# Side-chain swaps in a nanobody against a LytTR-type domain

The target is an HTH LytTR-type domain-containing protein from Draconibacterium. Its binding site spans the N-terminal strands and the loop between them, along with a further strand, loop and helix.

Target sequence: MQRIIITTARYSELVNTQTIVYCKAEGSYTRLVLENNKQILISRNLSWLENFIESSLFIRPHRSFLVNLGYINRVFVNEGKIGLTKGVDIPVSRYKSKQVLEALHKFCLE

The binder is a 125-residue nanobody with three binding loops, CDR1 to CDR3.

Starting sequence: QVQLVESGGGSVQAGGSLRLSCAASGSVSSFALMGWFRQAPGKEREGVAALLVGNGATYYADSVKGRFTVSLDNAKNTVYLQMNSLKPEDTALYYCAALRPRDDVIRVREDDFYWGQGTQVTVSA

All structures and outcomes here are computational predictions, and none comes from an assay. Numbering runs sequentially along each chain and follows no antibody scheme. Each step swaps binder residues in the best design so far.

## Step 1: Y59S

Tyr59, in CDR2, rests against target Leu14. In this model, Y59S appears to leave the binder far worse at binding. No reliable pose emerges, but serine is probably too small to replace the ring against leucine.

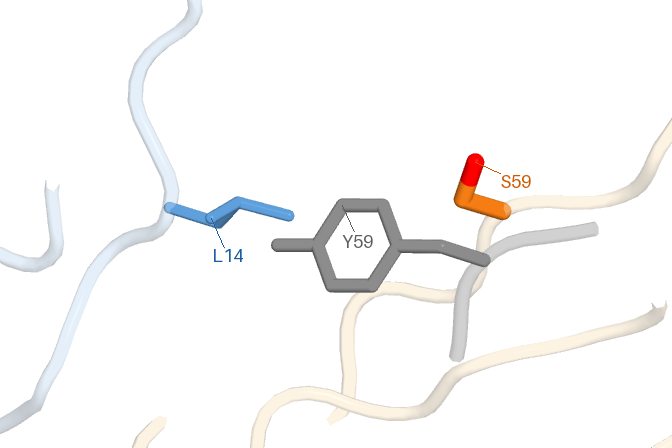
Y59S beside target Leu14, with the old side chain gray, the new one orange and target residues blue. These views use one predicted model apiece and draw its polar contacts as dashes; the description keeps to bonds found in a majority of the models.

## Step 2: D103Y/D104Y/V105Y

In CDR3, Asp103 and Asp104 form salt bridges with target Arg44, and Asp104 pairs backbones with target Thr7. Val105 sits against target Ile6, Ile42, Trp48 and Phe52.

Introducing three tyrosines severely impairs predicted binding. The complex cannot be modelled with confidence; lost charge and added bulk are both plausible causes.

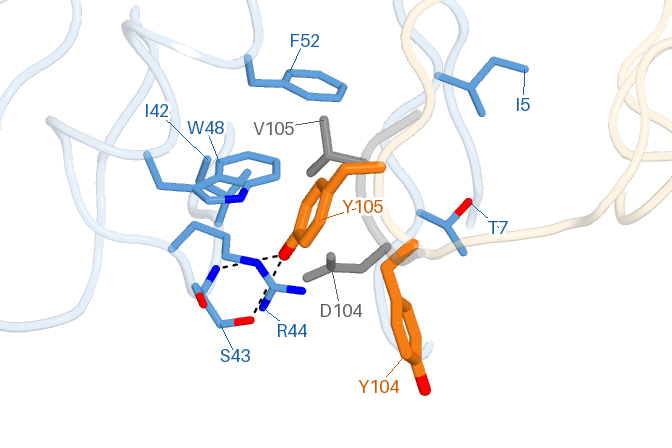
V105Y and D104Y near target Thr7, Ile42, Arg44, Trp48 and Phe52.

## Step 3: D103E

This swap lengthens Asp103, a partner of target Arg44, by one carbon. Against the best design so far, predicted binding is about a tie, so aspartate stays.

Glu103 keeps the salt bridge, suggesting that either length reaches. Binder Arg107 loses its bridge to target Glu54.

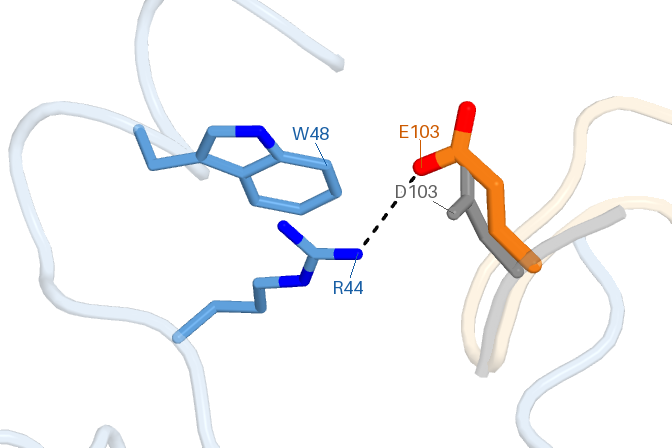
D103E beside target Arg44 and Trp48.

## Step 4: R107K

Besides bridging to target Glu54, CDR3's Arg107 lies against target Phe52 and hydrogen-bonds to its backbone. The R107K variant is predicted to bind more tightly and is carried forward.

Lys107 keeps both Phe52 contacts without the salt bridge. That bridge seems dispensable, though the contacts do not explain the gain.

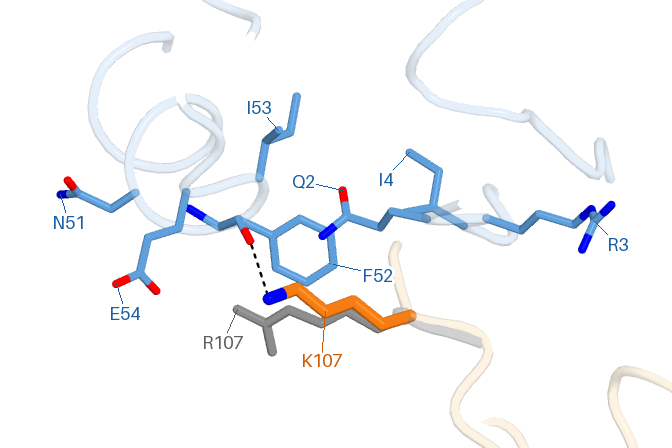
R107K near target Ile4, Phe52 and Glu54.

## Step 5: A32V/L52I/D104G

Ala32 in CDR1 grazes target Ile5, Leu52 in CDR2 covers target Ile5, Ser12 and Glu13, and Asp104 holds target Thr7 and Arg44. With these swaps, predicted affinity falls.

Val32 now packs against Ile5 and Gly104 keeps the backbone bond, but Ile52 reaches only Ser12, and both bridges to Arg44 vanish. Those losses may outweigh the contacts gained here and elsewhere.

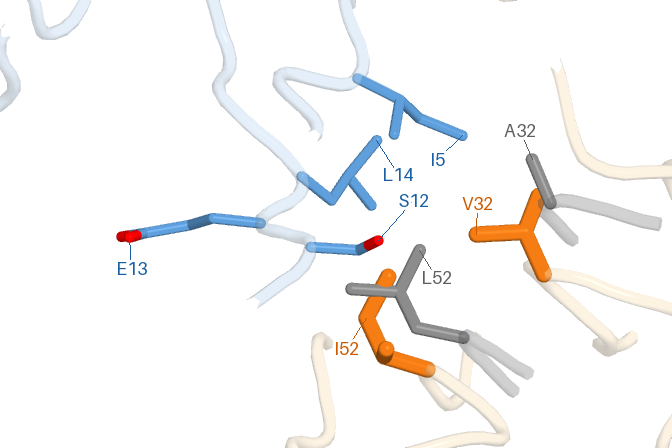
L52I and A32V near target Ile5, Ser12 and Glu13.

## Step 6: V108D

Val108, in CDR3, pairs backbones with target Arg3 and nestles against Arg3, Ile4 and Ile5. V108D badly compromises predicted affinity. No dependable pose results, probably because a carboxylate is costly to bury beside isoleucines.

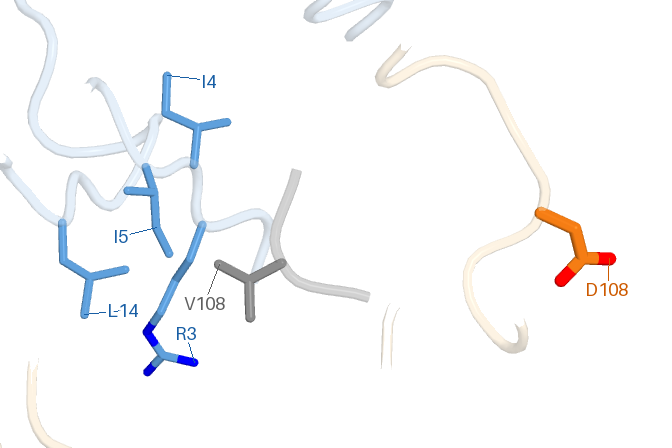
V108D, laid onto the earlier design's pose, near target Arg3, Ile4 and Ile5.

## Step 7: L99I/D103E/K107L

In CDR3, Leu99 brushes target Ile5, Asp103 pairs with target Arg44, and Lys107 holds target Phe52. In the model, these swaps leave the binder much worse at binding.

Its placement is uncertain. D103E was tolerated alone, so suspicion falls on the other two swaps.

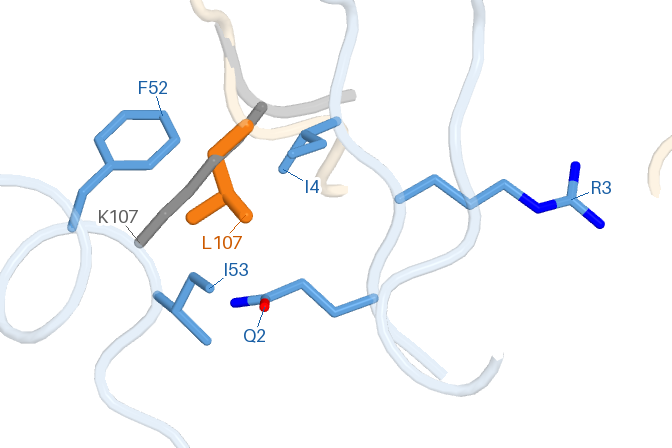
K107L near target Ile4 and Phe52.

## Step 8: G54R/P101L/K107P

Gly54 in CDR2 skims target Ser12, Pro101 in CDR3 has no lasting partner, and Lys107 holds target Phe52. Together the swaps have little effect on predicted binding and are not kept.

Arg54 meets target Thr7, Ala9 and Ser12 and bonds to the backbones of Thr8 and Ala9, while Leu101 also reaches Thr7. Pro107 still touches Phe52 but cannot donate a hydrogen bond. Gains and losses may cancel.

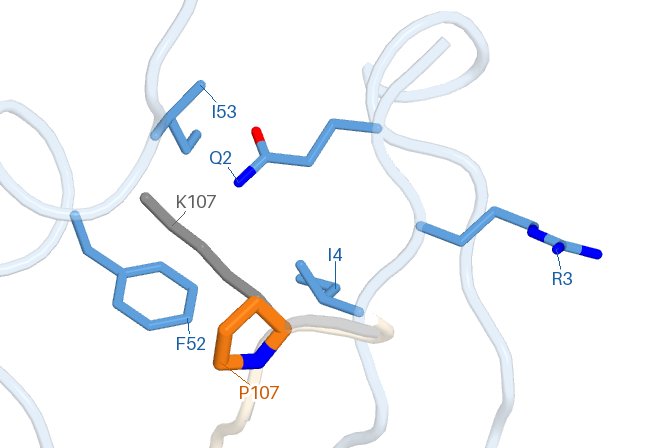
K107P near target Ile4 and Phe52.

## Step 9: A32I/L33M/Y59G

CDR1's Leu33 and, faintly, Ala32 touch target Ile5, while Tyr59 covers target Leu14. The predicted advantage goes heavily to the best design so far.

The variant finds no convincing pose. Losing the tyrosine ring might suffice, as step 1 suggests.

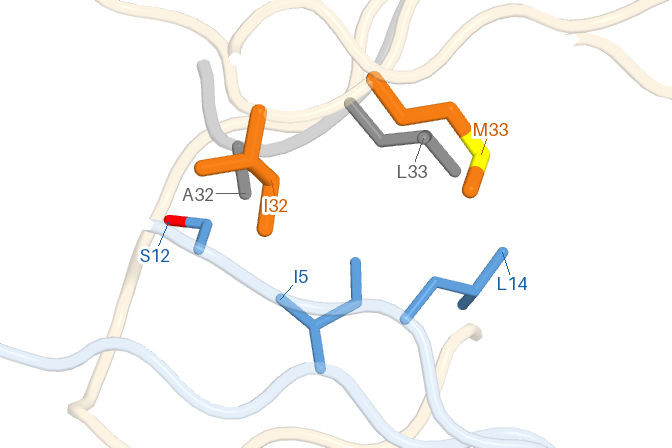
A32I and L33M near target Ile5, Ser12 and Leu14.

## Step 10: K107F

An aromatic ring replaces Lys107 beside target Phe52. The variant is predicted to bind far less tightly.

Phe107 touches target Gln2, Ile4 and Phe52, and binder Asp104 gains a hydrogen bond to target Ser43, but the bond to Phe52's backbone disappears. Pro107 also lacked that bond in a variant that tied, so the ring's bulk may contribute. More contact need not mean a better fit.

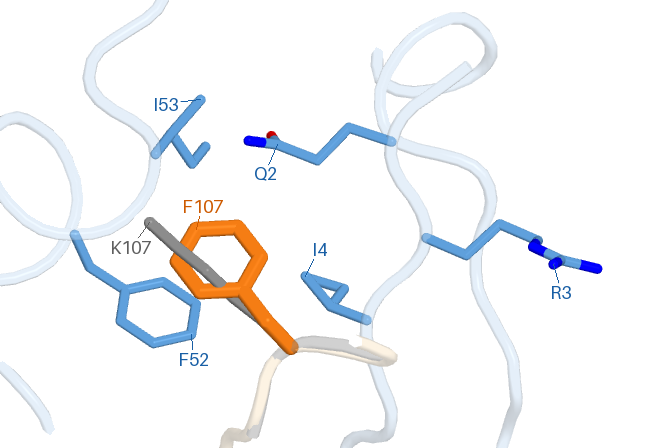
K107F near target Gln2, Ile4 and Phe52.

## Step 11: N55R/Y59F/V108A

Asn55 in CDR2 bonds to the backbone of target Ser12, Tyr59 covers target Leu14, and Val108 lies along target Arg3 to Ile5. With these swaps, computed affinity falls sharply.

The pose is unresolved. Alanine may underfill valine's space, but no single swap can be blamed.

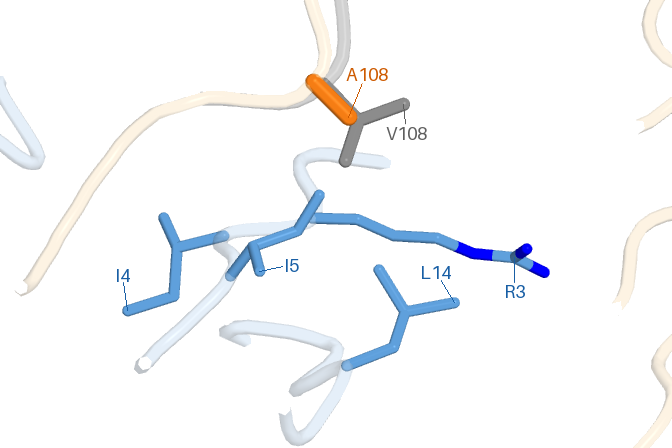
V108A near target Arg3, Ile4 and Ile5.

## Step 12: I106L

Ile106, in CDR3, meets target Ile5 through both backbone pairing and side-chain packing. I106L compromises predicted affinity. Leu106 keeps both interactions, so the contacts leave the decline unexplained.

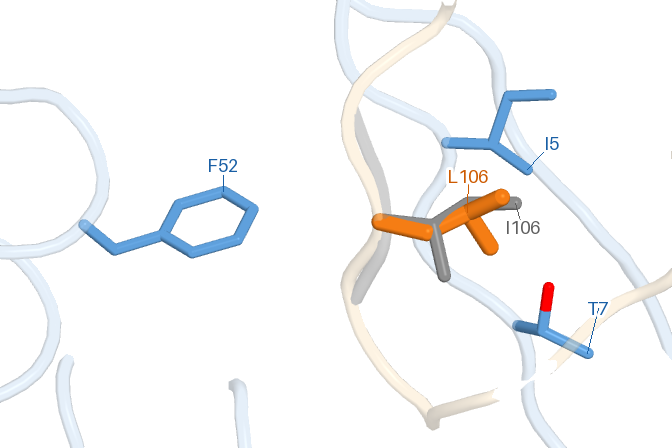
I106L near target Ile5 and Thr7.

## Step 13: Y59M/D104E/K107P

Tyr59 contacts target Leu14, Asp104 target Thr7 and Arg44, and Lys107 target Phe52. The modelled variant appears far worse at binding.

Met59 still touches Leu14. Glu104 trades its Arg44 bridge for contacts with target Ile42 and Ser43, Pro107 lacks the hydrogen bond, and binder Leu52 loses target Ser12 and Glu13. The damage may be cumulative.

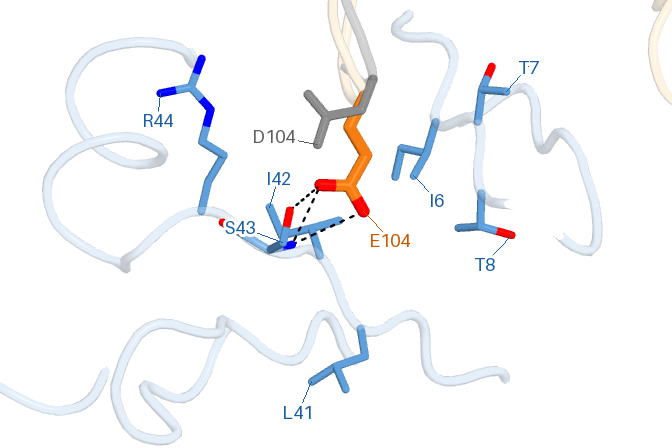
D104E near target Thr7, Ile42, Ser43 and Arg44.

## Step 14: Y59M/D104T/K107I

The same binder positions change, again facing target Leu14, Thr7, Arg44 and Phe52. This combination greatly impairs predicted binding.

No trustworthy pose is available, but threonine cannot form a salt bridge, which may be part of the cost.

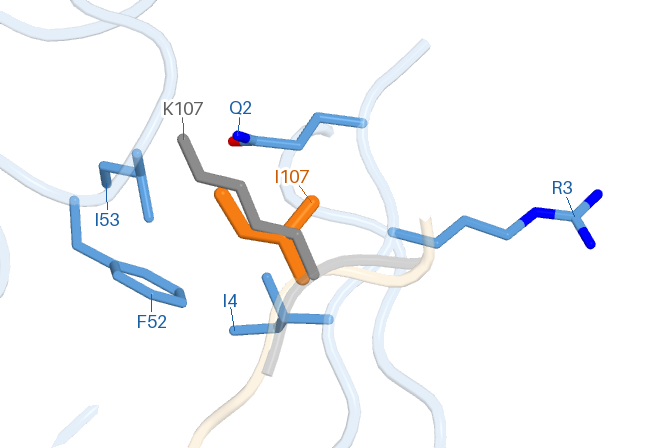
K107I near target Ile4 and Phe52.

## Step 15: A32M/N55T/Y59I

Ala32 lightly touches target Ile5, Asn55 bonds to target Ser12, and Tyr59 covers target Leu14. Predicted binding strongly favors the best design so far.

With the geometry uncertain, the cause stays open, although the result fits a preference for tyrosine at 59.

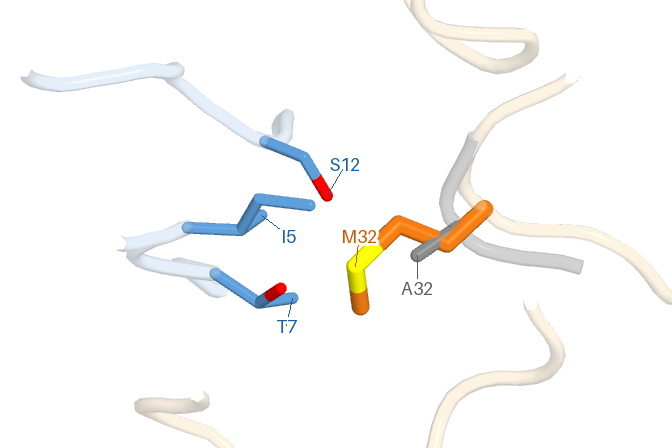
A32M near target Ile5, Thr7 and Ser12.

## Step 16: R100E/I106Q/F113L

In CDR3, Arg100 and Phe113 make no persistent target contact, while Ile106 lies against target Ile5. The variant is predicted to bind more tightly, and all three swaps are carried forward.

Gln106 keeps the backbone bond but gives up the packing. Binder Tyr59 gains a bond to the backbone of target Leu14, and binder Val108 loses target Ile4. These contacts offer no clear explanation; a change in the loop's shape or charge might be responsible.

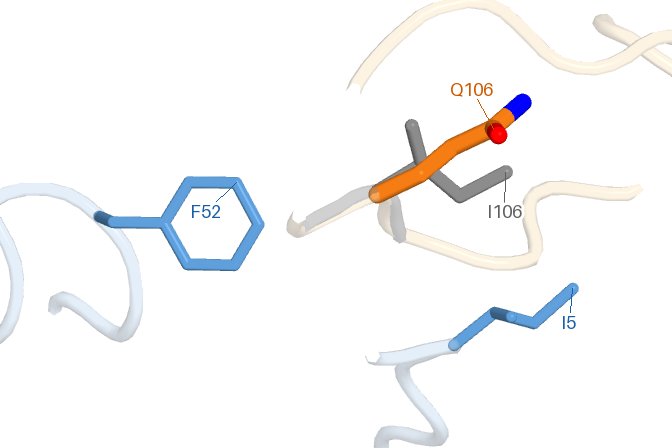
I106Q near target Ile5 and Phe52.

## Step 17: D104Y/V105M/V108W

Asp104 holds target Thr7 and Arg44, Val105 sits against target Ile42, Trp48 and Phe52, and Val108 meets target Arg3 and Ile5. With three larger side chains, predicted affinity drops steeply.

No pose is well supported. Crowding may keep the two backbones from pairing.

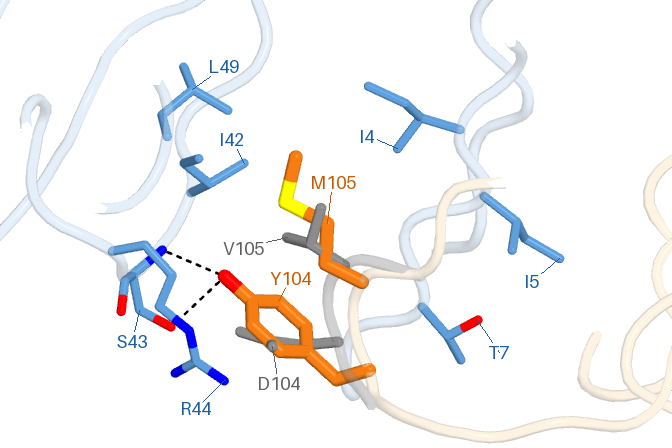
V105M and D104Y near target Thr7, Ile42 and Arg44.

## Step 18: G54A/N55Y/D103S

Gly54 now has no regular partner, Asn55 bonds to the backbone of target Ser12, and Asp103 bridges to target Arg44. These swaps boost predicted affinity and are kept.

Tyr55 hydrogen-bonds to the backbones of target Thr8 and Ala9 and lies against Arg10, Tyr11 and Ser12. Ala54 only grazes Ser12, as Ser103 does Arg44. The tyrosine's wider reach may offset the lost bridge, but its effect is not isolated.

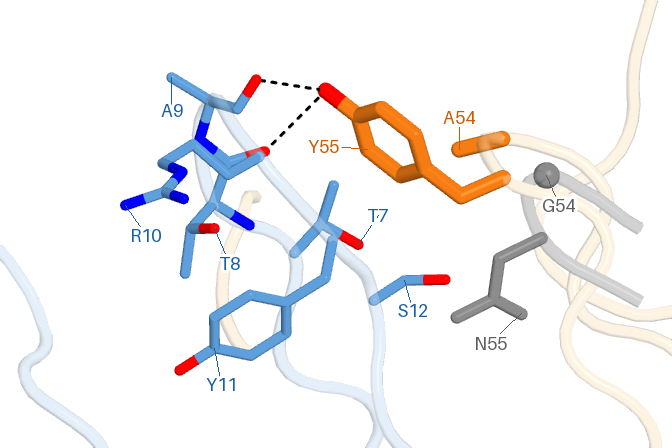
N55Y and G54A near target Thr8, Ala9, Arg10, Tyr11 and Ser12.

## G54A/N55Y/R100E/D103S/I106Q/R107K/F113L

The best design overall combines steps 4, 16 and 18. It is predicted to bind far better than the starting nanobody, and its interface is modelled with confidence.

Final sequence: QVQLVESGGGSVQAGGSLRLSCAASGSVSSFALMGWFRQAPGKEREGVAALLVAYGATYYADSVKGRFTVSLDNAKNTVYLQMNSLKPEDTALYYCAALEPRSDVQKVREDDLYWGQGTQVTVSA

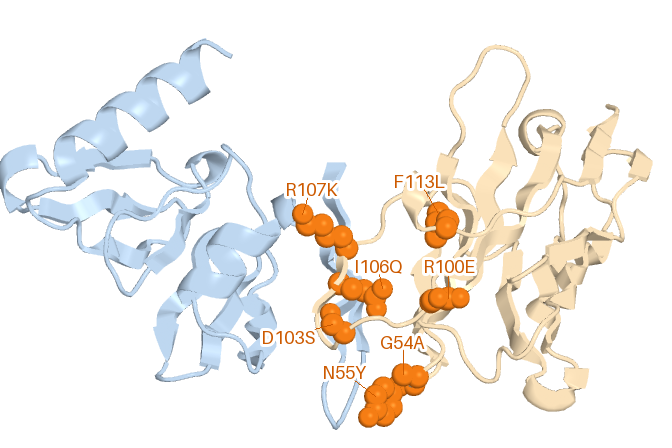
The final complex, with the target pale blue, the binder pale orange and the changed side chains as orange spheres.

## What this target wants from a binder

The predictions favor a CDR3 that runs alongside the target's first strand, with binder positions 104, 106 and 108 pairing backbones with target Thr7, Ile5 and Arg3. They favor aspartate at 104 for target Arg44, compact hydrophobic valines at 105 and 108, and lysine at 107 for target Phe52. In the combinations kept, position 103 can lose its charge and 106 can be polar.

Elsewhere, the favored binder has Leu33 and Leu52 against target Ile5, Tyr59 over target Leu14, and Tyr55 along the target's Thr8 to Ser12 stretch.

The predictions argue most directly against serine at 59, aspartate at 108, phenylalanine at 107 and, less strongly, leucine at 106. Combined swaps also caution against other replacements for Tyr59 or Asp104, and against extra bulk at 105 and 108.